Our starting design is a 114-residue nanobody that sits against a helical patch of the Clp protease protein ClpS from Bacteroidota. The structures and binding effects we will discuss are all computed, and none should be taken as an experimental result.

The target: MTHYFSNILRDQESPKINPKELEQIDVLEEKEHQIILYNDDVNTFEHVIDCLVKICEHNYLQAEQCAYIVHHSGKCSVKTGSLDELVPKCNALLEEGLSAEVV

The starting nanobody: QVQLVESGGGLVQAGGSLRLSCAASGSISGIFATGWYRQAPGKQRELVAAIFSSGGTIYADSVKGRFTLSRDNAKNTVYLQMNSLKPEDTAVYYCNVLSNGEYWGQGTQVTVSS

Structure prediction before any mutation:
Amino acid sequence: MTHYFSNILRDQESPKINPKELEQIDVLEEKEHQIILYNDDVNTFEHVIDCLVKICEHNYLQAEQCAYIVHHSGKCSVKTGSLDELVPKCNALLEEGLSAEVV
Amino acid sequence: QVQLVESGGGLVQAGGSLRLSCAASGSISGIFATGWYRQAPGKQRELVAAIFSSGGTIYADSVKGRFTLSRDNAKNTVYLQMNSLKPEDTAVYYCNVLSNGEYWGQGTQVTVSS
Repeated sequence: MTHYFSNILRDQESPKINPKELEQIDVLEEKEHQIILYNDDVNTFEHVIDCLVKICEHNYLQAEQCAYIVHHSGKCSVKTGSLDELVPKCNALLEEGLSAEVV
Repeated sequence: QVQLVESGGGLVQAGGSLRLSCAASGSISGIFATGWYRQAPGKQRELVAAIFSSGGTIYADSVKGRFTLSRDNAKNTVYLQMNSLKPEDTAVYYCNVLSNGEYWGQGTQVTVSS
């Protein structure tokens, strides 16, 4: 992480920046984050599944699998993407009464 | 109360096969999933495989390609076909049904000798 800013900003000193490093810097804007859904004792499976389909754009089978994993293992990654995409979706899950966070 | 009865366990040589059955003693409405778990001595119980009401399945990485779930709705029974068994598969295998409530069987021993 520390190398990306120093390499770009020191053009006068001309550290070698190869095309892969520039491409990596561009990809940092698209770095993958995750929404983690946590188990709770309040929500029905039907509600959790509906939320995953509606908010996280799961198909029904994917939502079933995630809900099952959350129930038995305590948590499941339910969506990956950029912060710009995930934060609104995570907030929507919280508004539906689910326990979730972006990581 | 509904009880789950596992059967089909036993002793088998490495490379062999067993078929486990899980049958309910009565009707369970609203089944979301039926799963198989296993617990080896001194280890935590782990998920082996599950089948959903939709027919979708999940498997633990350690059993993918070797174990297959199937369901016979007429008999209200779920089967776990275990092929290419390894000594590491030795455990007590438990059936679990998840609906409005959660039901566990008492387990069936599977022992795989080298």

Numbering runs sequentially along each chain, with no antibody scheme. At the centre of the patch is the target's Tyr68, surrounded by the nanobody's Phe32, Ala33, Tyr37, Leu47, Ala50, Phe52, Ile58 and Leu98. Framework Tyr37 hydrogen-bonds to the target's Tyr68 and His72, while Ser54 in CDR2 bonds to the target's Glu64. Every replacement is in the nanobody, and each mutant is compared with the best design so far, our baseline.

## Mutant 1: three loops

The verdict on Phe32His, Phe52Leu and Leu98Phe together is improved predicted binding, and they become our baseline. In CDR1, His32 keeps only the target's Phe45, giving up Ile49, Glu64 and Tyr68. In CDR2, Leu52 lets go of the target's Leu61 but holds Glu64, Gln65 and Tyr68. In CDR3, Phe98 meets the same target rings as leucine did: Phe45, Tyr68 and His71.

The nanobody's Ser53 and the backbone of Ser54 also gain hydrogen bonds to the target's Glu64. Smaller side chains may let CDR2 settle closer, but we cannot credit any one replacement.

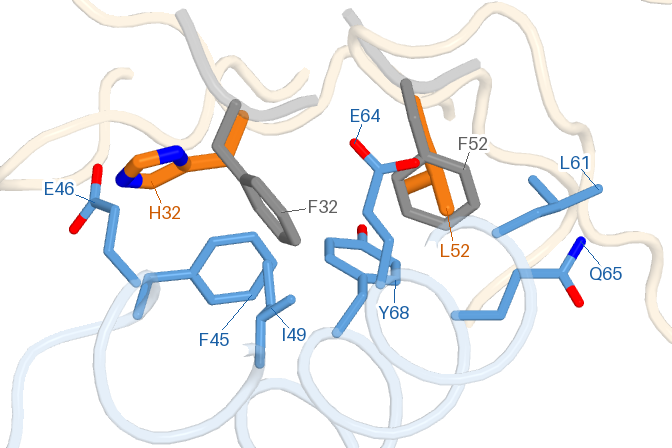
Phe52Leu and Phe32His near Phe45, Glu64 and Tyr68, with old side chains gray, new ones orange and target residues blue. Dashes in these pictures mark polar contacts in a single prediction; the description keeps to bonds found in a majority of the models.

## Mutant 2: positions 58, 96 and 102

With Ile58Tyr, Asn96Tyr and Glu102Asn, predicted binding deteriorates sharply, and no reliable pose emerges. In the baseline, Ile58 rests on the target's Gln65 and Tyr68, Asn96 grazes Tyr68, and Glu102 hydrogen-bonds to His71. Crowding by the tyrosines or loss of that bond could be responsible.

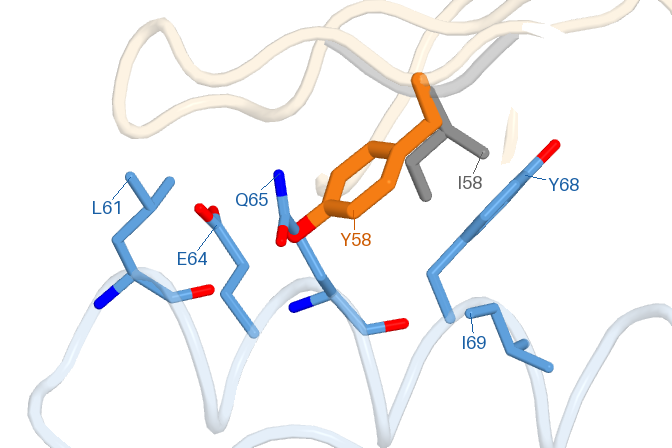
Ile58Tyr, laid onto the earlier pose, near the target's Gln65, Tyr68 and Ile69.

## Mutant 3: position 54

Ser54Arg leaves the modelled complex about as stable as before, so we keep serine. Arginine retains the backbone bond to the target's Glu64, trades the hydroxyl's bond for salt bridges with Glu46 and Glu64, and touches Tyr60. Perhaps the cost of ordering and desolvating this long, charged side chain cancels the gain.

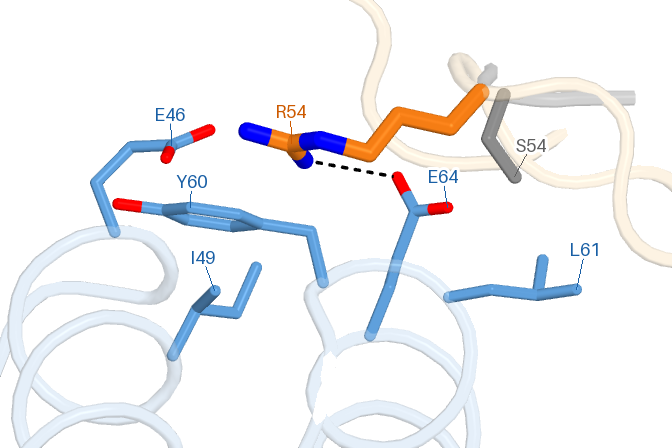
Ser54Arg with the target's Glu46, Tyr60 and Glu64.

## Mutant 4: positions 52, 53 and 102

The verdict on Leu52Val, Ser53Tyr and Glu102Phe is much weaker predicted binding. We get no trustworthy pose to inspect. The set shortens a central side chain and removes the groups that bonded to the target's Glu64 and His71, and any of these could matter.

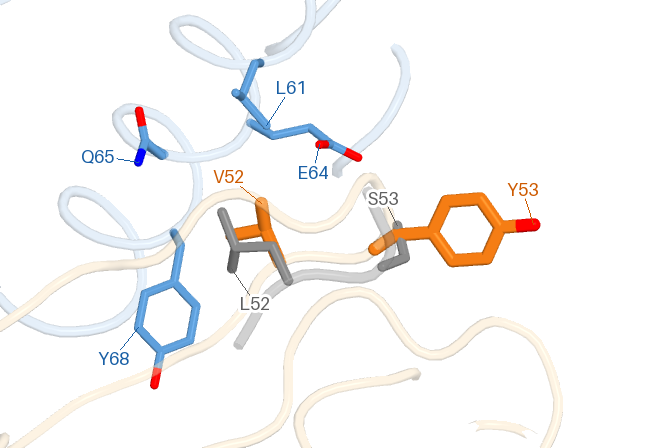
Leu52Val and Ser53Tyr near the target's Glu64, Gln65 and Tyr68.

## Mutant 5: position 52

With Leu52Val alone, predicted binding falls below the baseline. Valine still touches the target's Glu64, Gln65 and Tyr68, so the contacts do not explain the drop. Being shorter and branched near the backbone, it may fill the space less snugly.

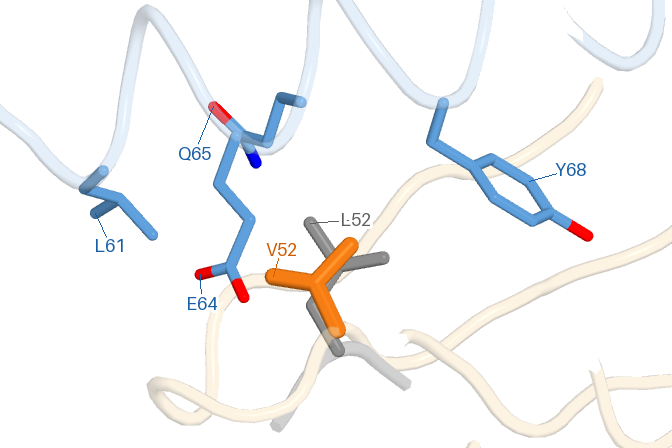
Leu52Val against the target's Glu64, Gln65 and Tyr68.

## Mutant 6: position 32

His32Ile is predicted to destabilize the complex, and its placement becomes uncertain. Histidine lay against the target's Phe45, which the original phenylalanine also touched. That suggests a flat ring suits this spot better than a branched aliphatic group.

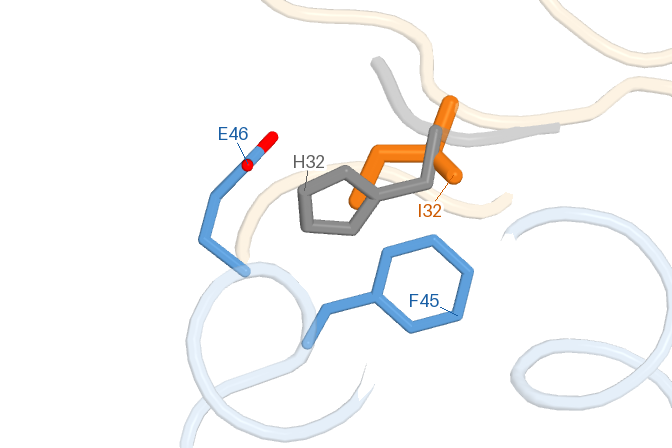
His32Ile beside the target's Phe45 and Glu46.

## Mutant 7: position 56

The verdict on Gly56Ser is better predicted binding, and we carry it forward. Glycine skimmed the target's Leu61 and Gln65, and serine skims Glu64 and Gln65. The nanobody's Thr57 even loses its backbone bond to Gln65. The contacts offer no clear reason for the gain, though serine may stiffen CDR2.

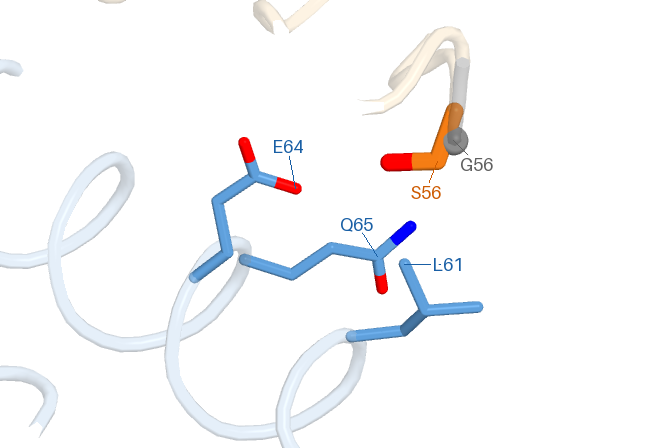
Gly56Ser near the target's Leu61, Glu64 and Gln65.

## Mutant 8: position 98

With Phe98Gly, predicted binding drops steeply and no convincing pose remains. Phenylalanine nestled among the target's Phe45, Tyr68 and His71. Glycine probably leaves a hole between those rings and may loosen CDR3 too.

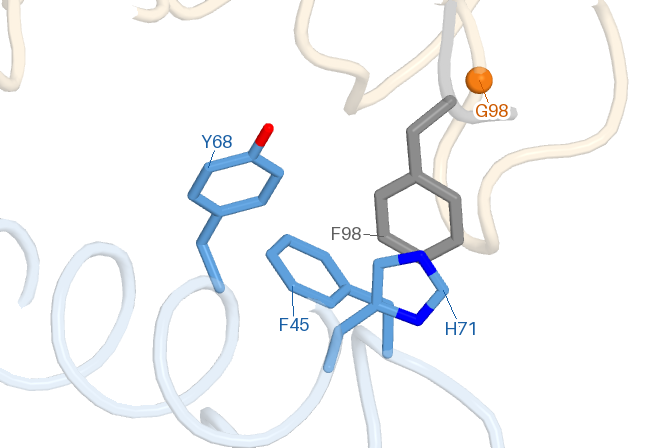
Phe98Gly, laid onto the earlier pose, with the target's Phe45, Tyr68 and His71.

## Mutant 9: position 32

His32Tyr leaves the complex's predicted stability essentially unchanged, and histidine stays. Tyrosine keeps the contact with the target's Phe45 and adds a hydrogen bond to Glu46. This fits a preference for a ring here, while the new bond may merely replace one with water.

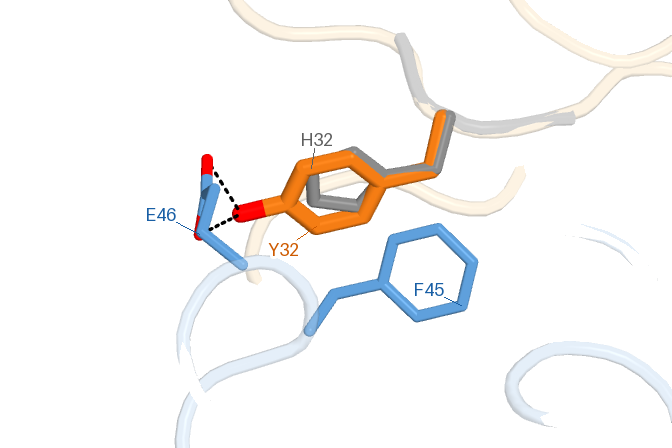
His32Tyr with the target's Phe45 and Glu46.

## Mutant 10: position 58

The verdict on Ile58Gln is greatly improved predicted binding, giving us a new baseline. Like isoleucine, glutamine lies against the target's Gln65 and Tyr68. But its amide also hydrogen-bonds to the side chain and backbone of Gln65, and to His72.

Notice the neighbours, too. The nanobody's Ser56 now bonds to the target's Glu64 and Gln65, and Thr57 regains its backbone bond to Gln65. Glutamine seems to satisfy polar groups that isoleucine could only cover, helping to seat the whole loop.

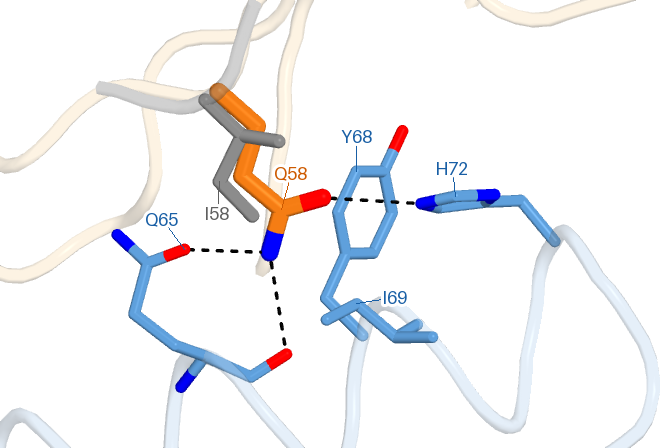
Ile58Gln among the target's Gln65, Tyr68 and His72.

## Mutant 11: position 52

With Leu52Val on this baseline, predicted binding deteriorates badly. Last time valine kept its contacts, but now the nanobody cannot be placed reliably. The surrounding hydrogen bonds evidently do not make up for leucine's fit against the target's Glu64, Gln65 and Tyr68.

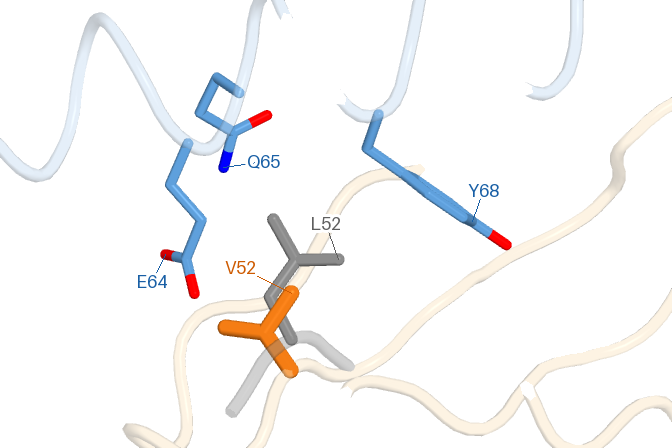
Leu52Val, laid onto the earlier pose, by the target's Glu64, Gln65 and Tyr68.

## Mutant 12: positions 50, 52 and 58

Ala50Ser, Leu52Ile and Gln58Asn together strongly destabilize the predicted complex, leaving its pose in doubt. They look conservative, yet all three positions touched the target's Tyr68. Serine adds polarity, isoleucine moves a branch, and asparagine may fall short of glutamine's partners. We cannot separate these effects.

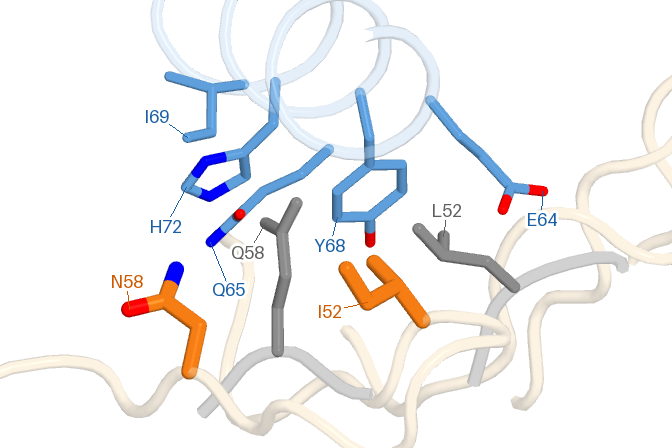
Gln58Asn and Leu52Ile near the target's Gln65, Tyr68 and His72.

## Mutant 13: position 52

The verdict on Leu52Phe is far weaker predicted binding, with no dependable pose. Phenylalanine was accommodated against the target's Glu64, Gln65 and Tyr68 in the starting design. Its bulk may be incompatible with the hydrogen bonds CDR2 has since acquired.

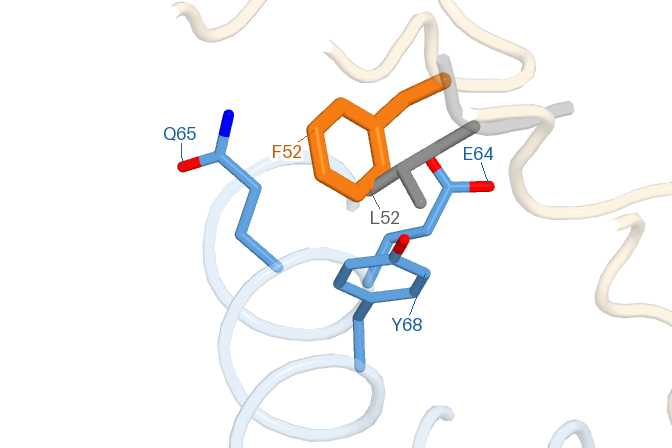
Leu52Phe by the target's Glu64, Gln65 and Tyr68.

## Mutant 14: positions 50, 52 and 54

With Ala50Gly, Leu52Arg and Ser54Thr, predicted binding falls a long way, and the arrangement is unresolved. Glycine removes a methyl group from the target's Tyr68, arginine puts charge where leucine fitted, and threonine may disturb the bonds to the target's Glu64. Each is only a candidate cause.

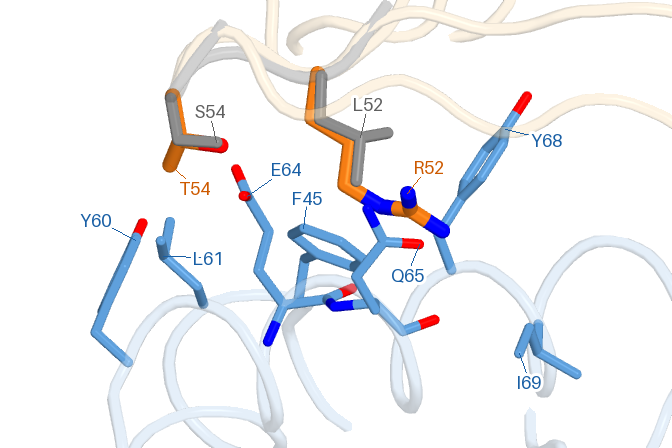
Leu52Arg and Ser54Thr, laid onto the earlier pose, near the target's Glu64, Gln65 and Tyr68.

## Mutant 15: positions 52, 98 and 102

Leu52Val, Phe98Met and Glu102Asp are predicted to destabilize the complex severely, and no credible pose results. Methionine removes a ring from the aromatic cluster, and aspartate shortens the reach toward the target's His71. But valine alone already does comparable harm, so we learn little about the other two.

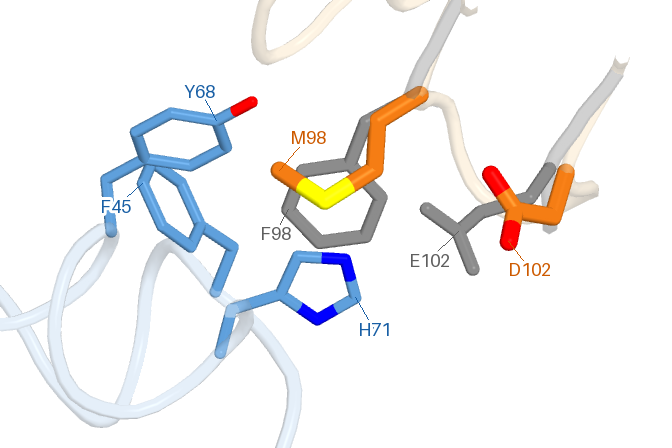
Phe98Met and Glu102Asp, laid onto the earlier pose, with the target's Phe45, Tyr68 and His71.

## Mutant 16: position 57

The verdict on Thr57Asn is little change in predicted binding, so threonine remains. Both residues bond to the target's Gln65 through their backbone, which probably explains why the side chain matters little.

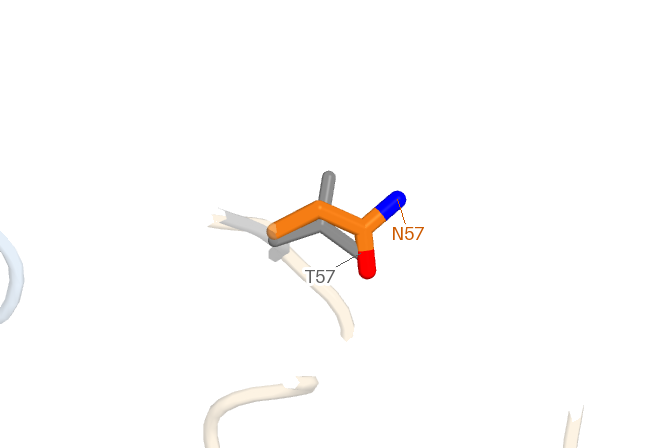
Thr57Asn, with no target residue close enough to be drawn.

## Mutant 17: positions 52, 58 and 98

With Leu52Phe, Gln58Arg and Phe98Met, predicted binding is much poorer than the baseline. Phe52 and Met98 keep their predecessors' partners, but Arg58 abandons the target's Gln65, Tyr68 and His72 for Ile69. The nanobody's Ser54 and Ser56 lose their bonds to the target's Glu64.

Although the nanobody's His32 gains contacts with the target's Glu46, Ile49 and Tyr60, these apparently cannot offset the losses in CDR2. Leu52Phe was very costly alone, so we cannot simply blame arginine.

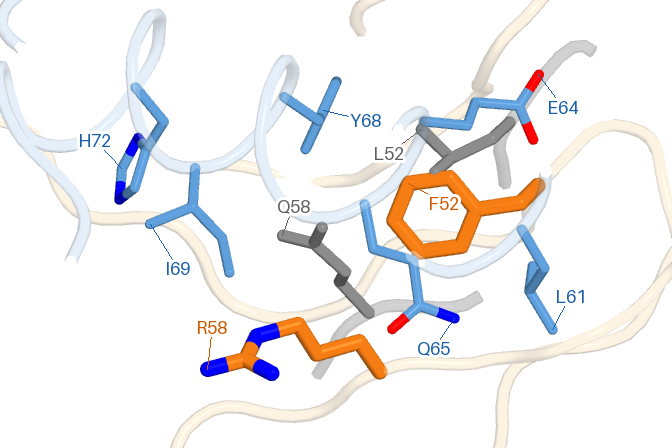
Leu52Phe and Gln58Arg near the target's Glu64, Gln65, Tyr68 and Ile69.

## Mutant 18: position 102

Glu102Leu markedly destabilizes the predicted complex, and the pose is no longer secure. Glutamate in CDR3 both leaned on the target's His71 and hydrogen-bonded to it. Leucine offers bulk but no acceptor, so the polar interaction appears important.

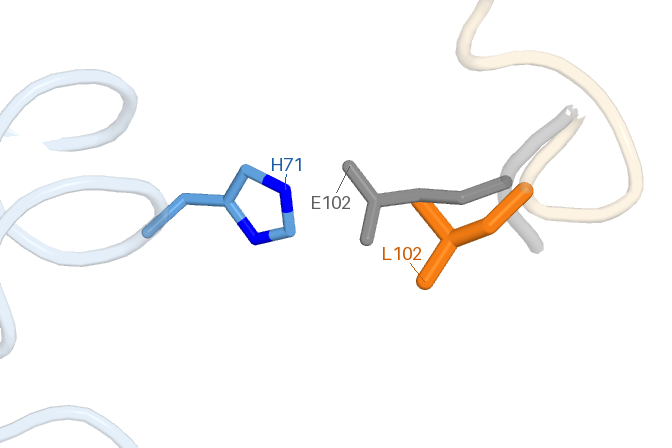
Glu102Leu, laid onto the earlier pose, beside the target's His71.

## What this target wants

Our best design is mutant 10, carrying Phe32His, Phe52Leu, Gly56Ser, Ile58Gln and Leu98Phe. It is predicted to bind far better than the start, with a confidently modelled interface.

Its sequence: QVQLVESGGGLVQAGGSLRLSCAASGSISGIHATGWYRQAPGKQRELVAAILSSGSTQYADSVKGRFTLSRDNAKNTVYLQMNSLKPEDTAVYYCNVFSNGEYWGQGTQVTVSS

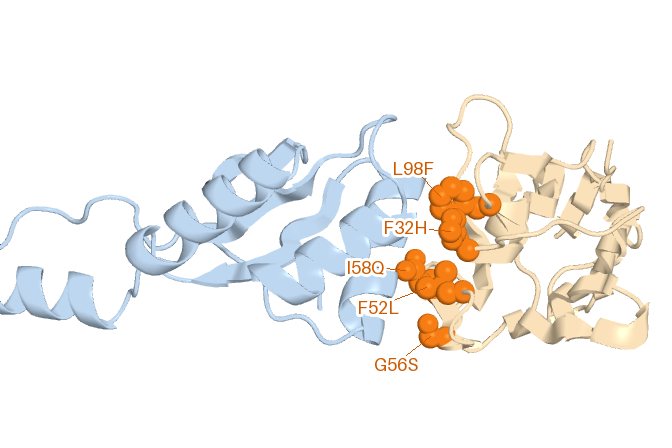
The final complex, with the target pale blue, the nanobody pale orange and side chains that differ from the start as orange spheres.

The predictions favor a snug cover over the target's Tyr68, edged with hydrogen bonds. In the nanobody, that means Ala33, Tyr37, Leu47 and Ala50 around that ring, leucine at 52, and a large hydrophobic residue at 98, with phenylalanine the best supported. Position 32 seems to want a ring against the target's Phe45.

On the polar side, they favor glutamine at 58 for the target's Gln65 and His72, serines at 53, 54 and 56 around its Glu64, and glutamate at 102 for its His71. The nanobody's positions 54 and 57 allow some freedom, though added salt bridges at 54 bring no predicted gain. What the predictions advise against is shrinking or enlarging Leu52, putting isoleucine at 32, stripping the side chain from 98, or making 102 nonpolar.